# A nanobody against the helical face of a PTS IIA subunit

The nanobody covered a helical surface on subunit IIA of the PTS lactose/cellobiose transporter, where acidic and polar side chains lay among hydrophobic ones. Structures and outcomes here were computed, with each verdict resting on a predicted interface rather than an experiment.

Target sequence: MAINFEEISFGIVAMSGEARGLMMEAVQKSKMKLFDEANDLIRQSEDKLIEAEKKHMDAVVEEAQGIKHEFSILFVHAEDQLLTTQTLLLVAREFIELYKRIE

Starting nanobody sequence: QVQLVESGGGLVQTGDSLRLSCAASGREEDIYYEGWFRQAPGKERELVAAISMITDLTYYADFAKGRFTISRDNAKNMLYLRMSSLKPEDTAVYYCAASVIRFSGGIREYEFYWGQGTQVTVSS

Here is the predicted structure of the unmutated complex.
């Protein structure tokens, strides 16, 4: 049975947004040299991102296997939210490392 | 045009450990996810474990949590699945898989590549 793209898209957007908020809070904690808290917030953000990535992979596998869905701007939006949030994680990790080295 | 080749399957006994390997070649730069799926006779192919090529985050099916470990050696372009505490229910053909998302030409293209599979049989 084909995946409900609307439902999966809302899930991806929600989890990506939560992960993004946690990442930004982690960066703020690292500015204050609170690295244990920053690392815990990163772990929490990673858990949310894993949920989003699993939903996304399920949809991509279905499309690639020939179960085609009509164009969905909501799914495109969700994919963009996920991919930009993935990039933000990489940048957030770098900022935390940078704050460890300055001062 | 990603090629995947699995190895390491075989016949083992309940409680044994086994490590599967997957060599990837071709156009790897577009791969977003790599993973392991399995298919037992008469059943649908199901996810075992996967890794994001962007974040290195891993995820596992419930039956695999605590028993299986997915890992990747980026320098050798190798994907691994270490399976421990194997049960007869784990008997299946295990497939290495890679998902590709291309954005060229303003079009999103979704491709998913499979290896030929390696048999794992767990006897009591």

Residues are numbered sequentially along each chain, not by an antibody scheme. Initially, the binder's CDR1 met target E53, H56, M57 and L83. CDR2 reached from target E46 across to Q86 and R93, while CDR3 lay over target V60, A64, E79 and D80. Each candidate was made from the working design, the best so far, and compared with it. All substitutions are in the binder.

## 1. I54→Y, Y110→F

With I54→Y and Y110→F, the modelled interface deteriorated. In CDR2, the new tyrosine reached beyond target Q86 to T87 and L90. In CDR3, removing the hydroxyl at 110 cost a hydrogen bond to target E79, and binder T55 also lost its bond to target E53. These polar losses may have outweighed the added packing.

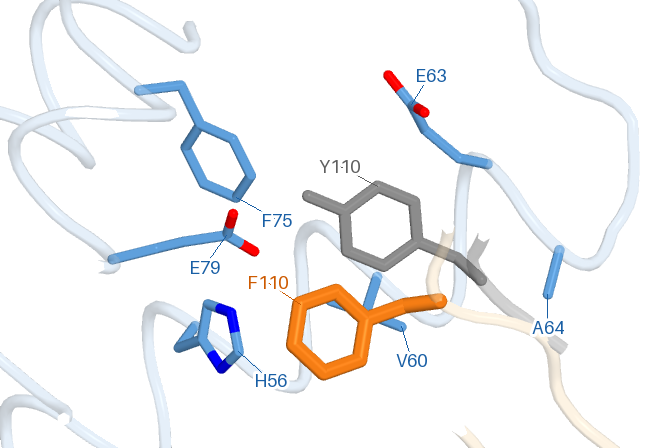
Y110→F near target H56, V60 and E79, with the old side chain gray, the new one orange and target residues blue. Only one of the repeated predictions is pictured each time, with dashes for its possible hydrogen bonds; the text follows the consensus of the predictions, so the two can differ.

## 2. Y32→F, L57→F, Y59→G, F103→A

Together, Y32→F, L57→F, Y59→G and F103→A left predicted binding about the same. The pose shifted: binder F32 lay against target H56 and V60 instead of L83, and binder F57 covered target K54 and M57, formerly packed by binder Y59. One set of contacts apparently replaced another, and the starting design was retained.

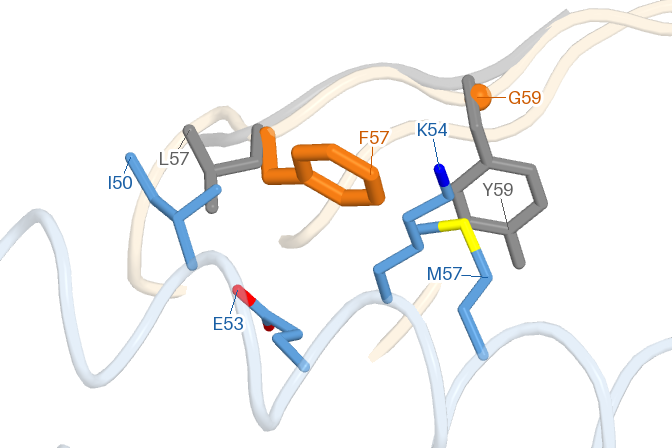
L57→F and Y59→G near target I50, E53, K54 and M57, with the old binder laid onto the new pose.

## 3. Y33→F, I54→T, I101→P, Y110→F

Y33→F, I54→T, I101→P and Y110→F were predicted to impair binding severely. The complex could not be placed reliably, leaving the cause uncertain. The substitutions removed hydroxyls that had bonded to target H56 and E79, and proline may have constrained CDR3.

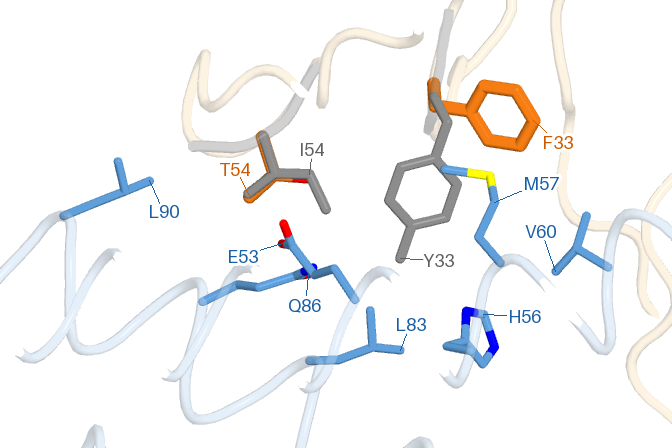
Y33→F and I54→T with target E53, H56, M57 and Q86.

## 4. Y33→W, T58→S, Y59→L, F103→L

The modelled interface was essentially unchanged by Y33→W, T58→S, Y59→L and F103→L, so none was kept. Tryptophan in CDR1 packed against target M57 and V60 but lacked the tyrosine's hydrogen bond to H56, perhaps an even trade. Binder L103 lost touch with target L83.

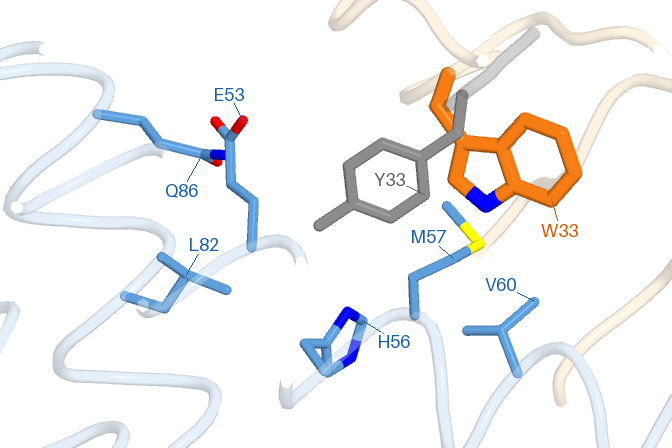
Y33→W near target E53, H56, M57 and V60.

## 5. Y33→F, L57→H, Y59→M, R108→F

Predicted binding was impaired by Y33→F, L57→H, Y59→M and R108→F. Phenylalanine at 108 in CDR3 touched target L83 but could not replace arginine's salt bridges to E79 and D80. The pose also moved, drawing binder residue 57 away from target E46, L49 and I50. Either loss could have contributed.

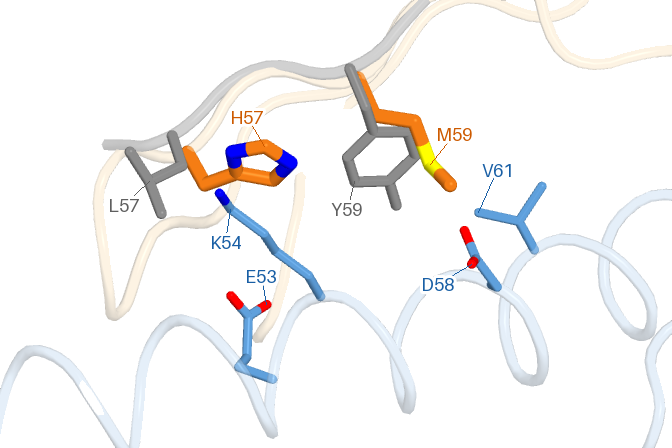
L57→H and Y59→M near target K54 and D58, with the old binder laid onto the new pose.

## 6. Y33→Q, S52→I

Y33→Q and S52→I improved the modelled interface, and this candidate became the working design. Glutamine gave up target H56 and M57 to hydrogen-bond with E53, while isoleucine in CDR2 packed against that glutamate in place of serine's hydrogen bond. Binder T55 released target E53, but binder Y32 now bonded to it. Enclosing the glutamate while still supplying donors plausibly explained the gain.

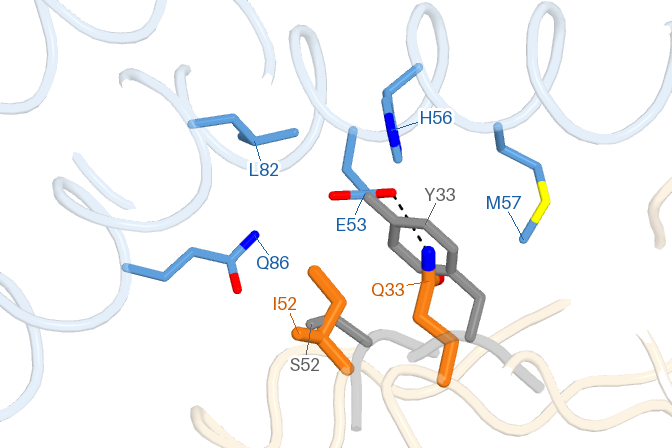
Y33→Q and S52→I around target E53, H56 and Q86.

## 7. Y32→W, I52→T, I54→T, T58→A

The combination of Y32→W, I52→T, I54→T and T58→A was predicted to impair binding. Binder Y32 had hydrogen-bonded to both target E53 and Q86; tryptophan kept only the E53 bond, despite broad packing nearby. Binder T54 also lost target Q86, so poorer coverage of that glutamine may have mattered.

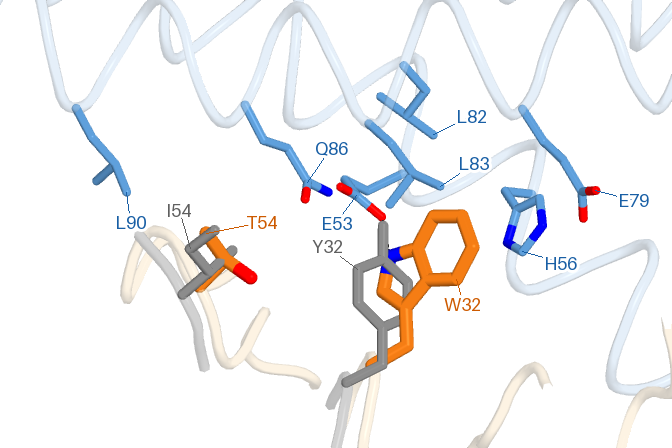
Y32→W and I54→T near target E53, L83, Q86 and L90.

## 8. Y32→V, F112→L

After Y32→V and F112→L, the modelled interface deteriorated sharply. Valine made no lasting contact where tyrosine had spanned target E53, L83 and Q86. Leucine in CDR3 kept target V60, V61 and A64, losing only M57. The more extensive loss at position 32 seemed the likelier cause.

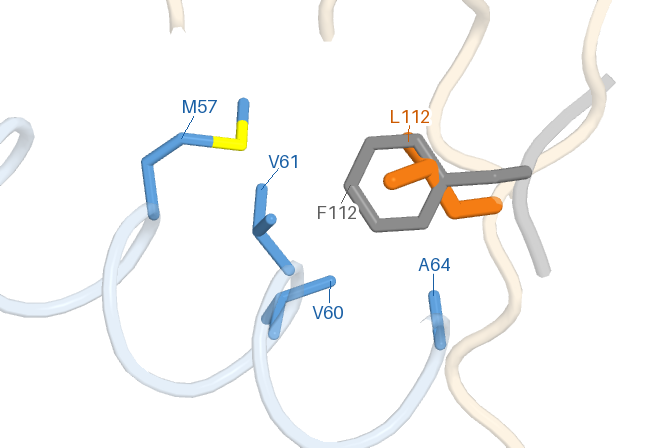
F112→L against target M57, V60, V61 and A64.

## 9. F103→Y, E109→K

F103→Y and E109→K were predicted to improve binding, and both were carried forward. In CDR3, F103 no longer held a stable contact, whereas tyrosine's hydroxyl bonded to target E79. Binder R108 gained a salt bridge to target E63. Position 109 stayed out of contact, although a positive charge may have suited this acidic region.

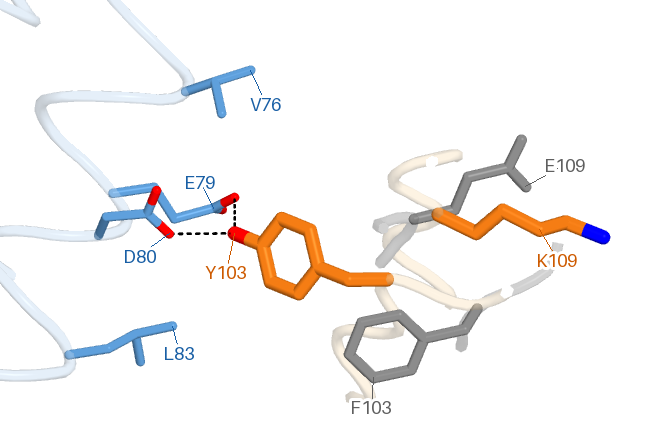
F103→Y and E109→K near target V76, E79 and D80.

## 10. R108→P, Y110→F

The modelled interface deteriorated with R108→P and Y110→F. Proline only grazed target D80, abandoning arginine's salt bridges to E63 and E79. Binder F110 exchanged target V60 for E79 and L83, which probably could not compensate for the missing charge.

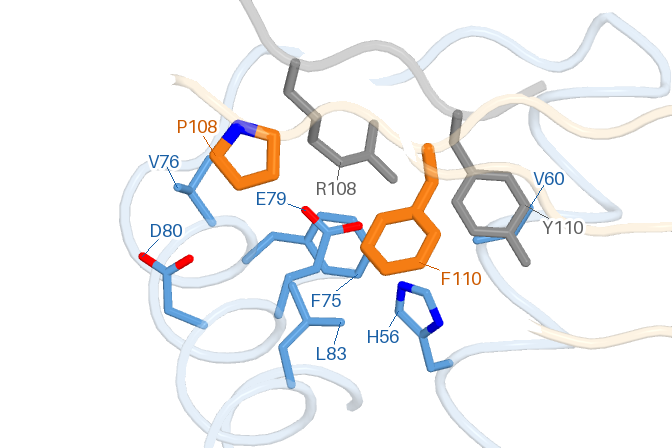
R108→P and Y110→F near target H56, E79, D80 and L83.

## 11. Q33→R, I52→V, I54→L, Y110→F

Q33→R, I52→V, I54→L and Y110→F improved the modelled interface, giving a new working design. Arginine turned the hydrogen bond with target E53 into a salt bridge and also reached H56 and M57. Valine preserved the packing at 52, and leucine extended from target L90 to Q86 and T87. Binder F110 lay on target H56, E79 and L83, while binder R108 gained D80 and the V76 backbone. Charge pairing and fuller packing may both have helped, but no substitution was isolated.

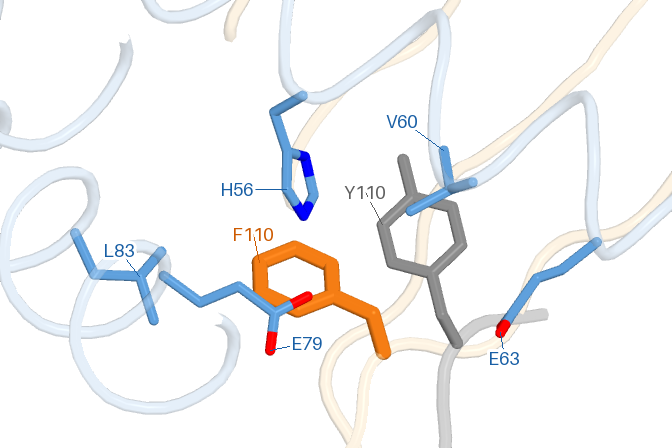
Y110→F near target H56, E79 and L83.

## 12. R33→K, V52→L, T55→E, R108→G

A large impairment of binding was predicted for R33→K, V52→L, T55→E and R108→G. No dependable pose emerged, so explanations remained tentative. Glycine removed the charge facing target E79 and D80, and glutamate displaced a CDR2 threonine that had fitted against target Q86 and L89.

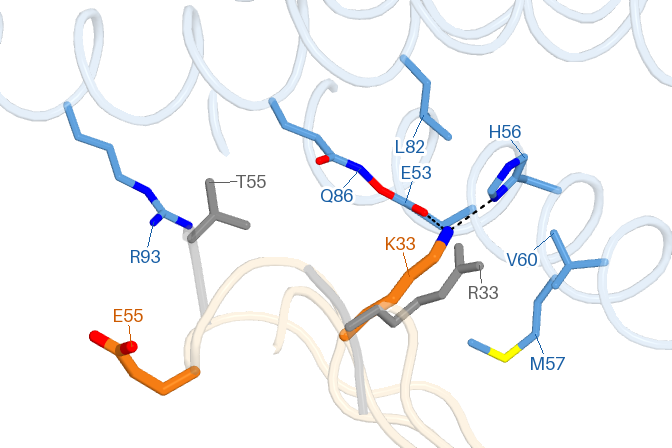
R33→K and T55→E with target E53, H56, Q86 and R93.

## 13. Y32→K, L54→I, L57→I, R108→T

With Y32→K, L54→I, L57→I and R108→T, the modelled interface deteriorated markedly. Lysine found no steady partner, and threonine lost the salt bridges to target E79 and D80. Both isoleucines merely brushed the target where the leucines had packed, including at L89 and L90, suggesting that branching mattered as well as hydrophobicity.

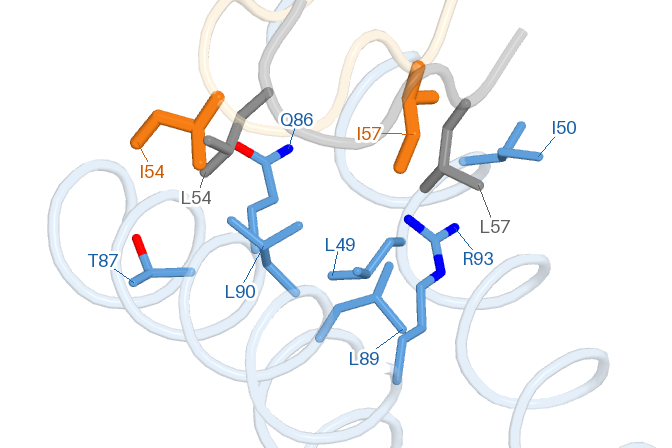
L54→I and L57→I near target L49, I50, L89 and L90.

## 14. D30→N, M53→L, F110→Y, F112→L

D30→N, M53→L, F110→Y and F112→L were predicted to impair binding. Binder positions 30 and 53 remained out of contact. The restored tyrosine kept target E79 but lost H56 and L83, and leucine at 112 again missed target M57. Thinner CDR3 packing was a plausible cause.

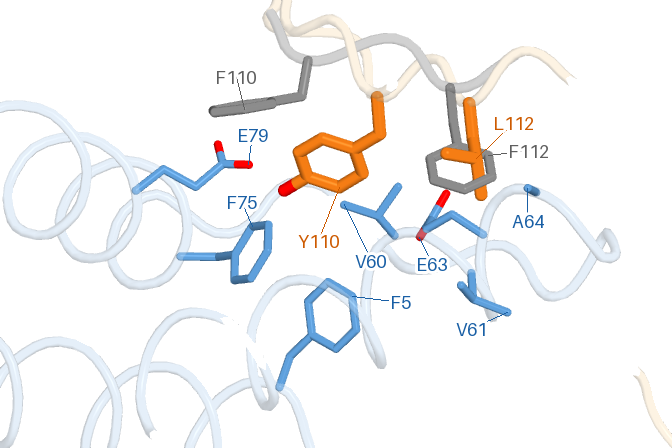
F110→Y and F112→L near target V60, V61, A64 and E79.

## 15. R33→A, V52→I, S99→V, F112→L

Predicted binding changed little with R33→A, V52→I, S99→V and F112→L, and the working design stood. Alanine surrendered the salt bridge to target E53, and binder Y32 switched its hydrogen bond from E53 to target Q86. Valine at 99 in CDR3 newly packed against target M57 and V60, possibly offsetting these changes and the smaller residue at 112.

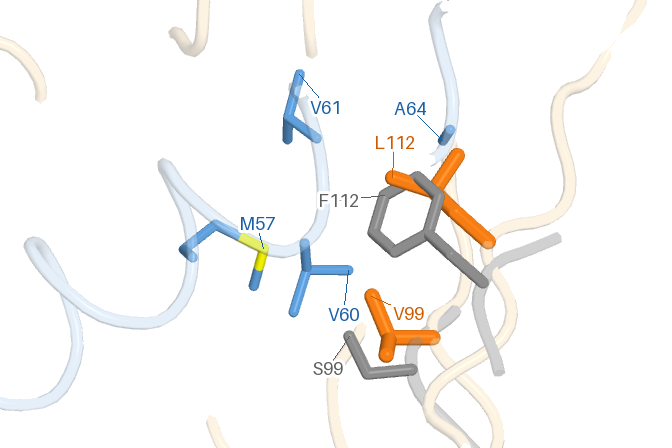
S99→V and F112→L against target M57, V60, V61 and A64.

## 16. R33→H, L54→V, R108→Q, F110→Y

R33→H, L54→V, R108→Q and F110→Y caused a steep deterioration of the modelled interface. The salt bridges to target E53, E79 and D80 all disappeared, and valine reached only target L90. Binder Y110 hydrogen-bonded to target H56 and E79, apparently too little to make up for both arginines.

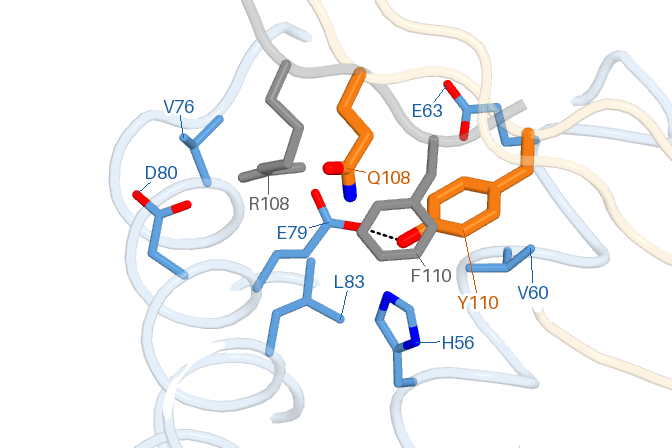
R108→Q and F110→Y near target H56, E79 and D80.

## 17. V52→R, S99→G

V52→R and S99→G were predicted to impair binding greatly. The new arginine formed a salt bridge with target E53, yet binder Y32 lost its contacts with E53 and target Q86. A long side chain at 52 may have crowded out the tyrosine. Glycine removed only a marginal contact with target V60, though it may have loosened CDR3.

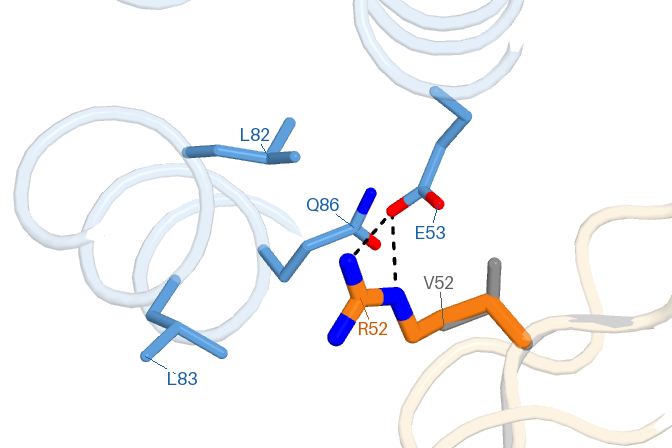
V52→R near target E53 and Q86.

## 18. R33→K, T55→F, L57→A, F112→I

The modelled interface deteriorated substantially with R33→K, T55→F, L57→A and F112→I. Lysine kept the salt bridge to target E53 but lost H56, and binder F55 lacked the hydrogen bonds to target Q86 and R93. Binder A57 touched only target I50, and binder I112 only target V60. Binder Y32 also left target E53, so the damage was probably shared.

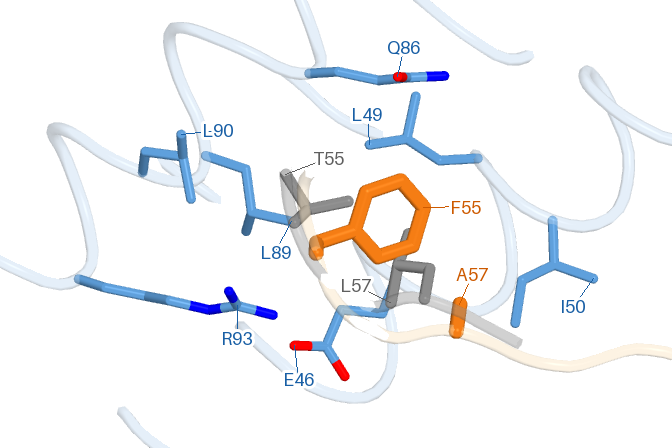
T55→F and L57→A near target E46, L49, Q86, L89 and R93.

## The final design

Candidate 11 was the best overall, with a confidently modelled interface far better than the starting one. It carried Y33→R, S52→V, I54→L, F103→Y, E109→K and Y110→F.

Final nanobody sequence: QVQLVESGGGLVQTGDSLRLSCAASGREEDIYREGWFRQAPGKERELVAAIVMLTDLTYYADFAKGRFTISRDNAKNMLYLRMSSLKPEDTAVYYCAASVIRYSGGIRKFEFYWGQGTQVTVSS

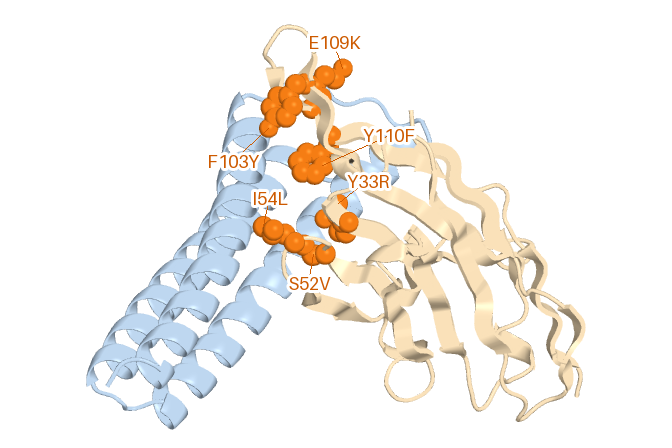
The final complex, with the target pale blue, the binder pale orange and side chains differing from the start as orange spheres.

## What the predictions favored

Although substitutions were always tested in groups, the predictions favored arginine at binder position 108, facing target E79 and D80; every candidate replacing it fared worse. Around target E53, they favored tyrosine at 32, a compact hydrophobic valine or isoleucine at 52, and arginine at 33, although that arginine was dispensable in one combination.

Along target L49 and Q86 to R93, the preferred CDR2 had leucines at 54 and 57 and a small hydrogen-bonding threonine at 55. In CDR3, phenylalanine at 112 covered target M57, V60, V61 and A64, while phenylalanine at 110 suited target H56 and L83 only in some contexts. Y103 and K109 helped as a pair.

The predictions argued against removing the charge at 108, placing a non-aromatic residue at 32, crowding position 52 with arginine, or shrinking the hydrophobic side chains of CDR2 without compensating contacts.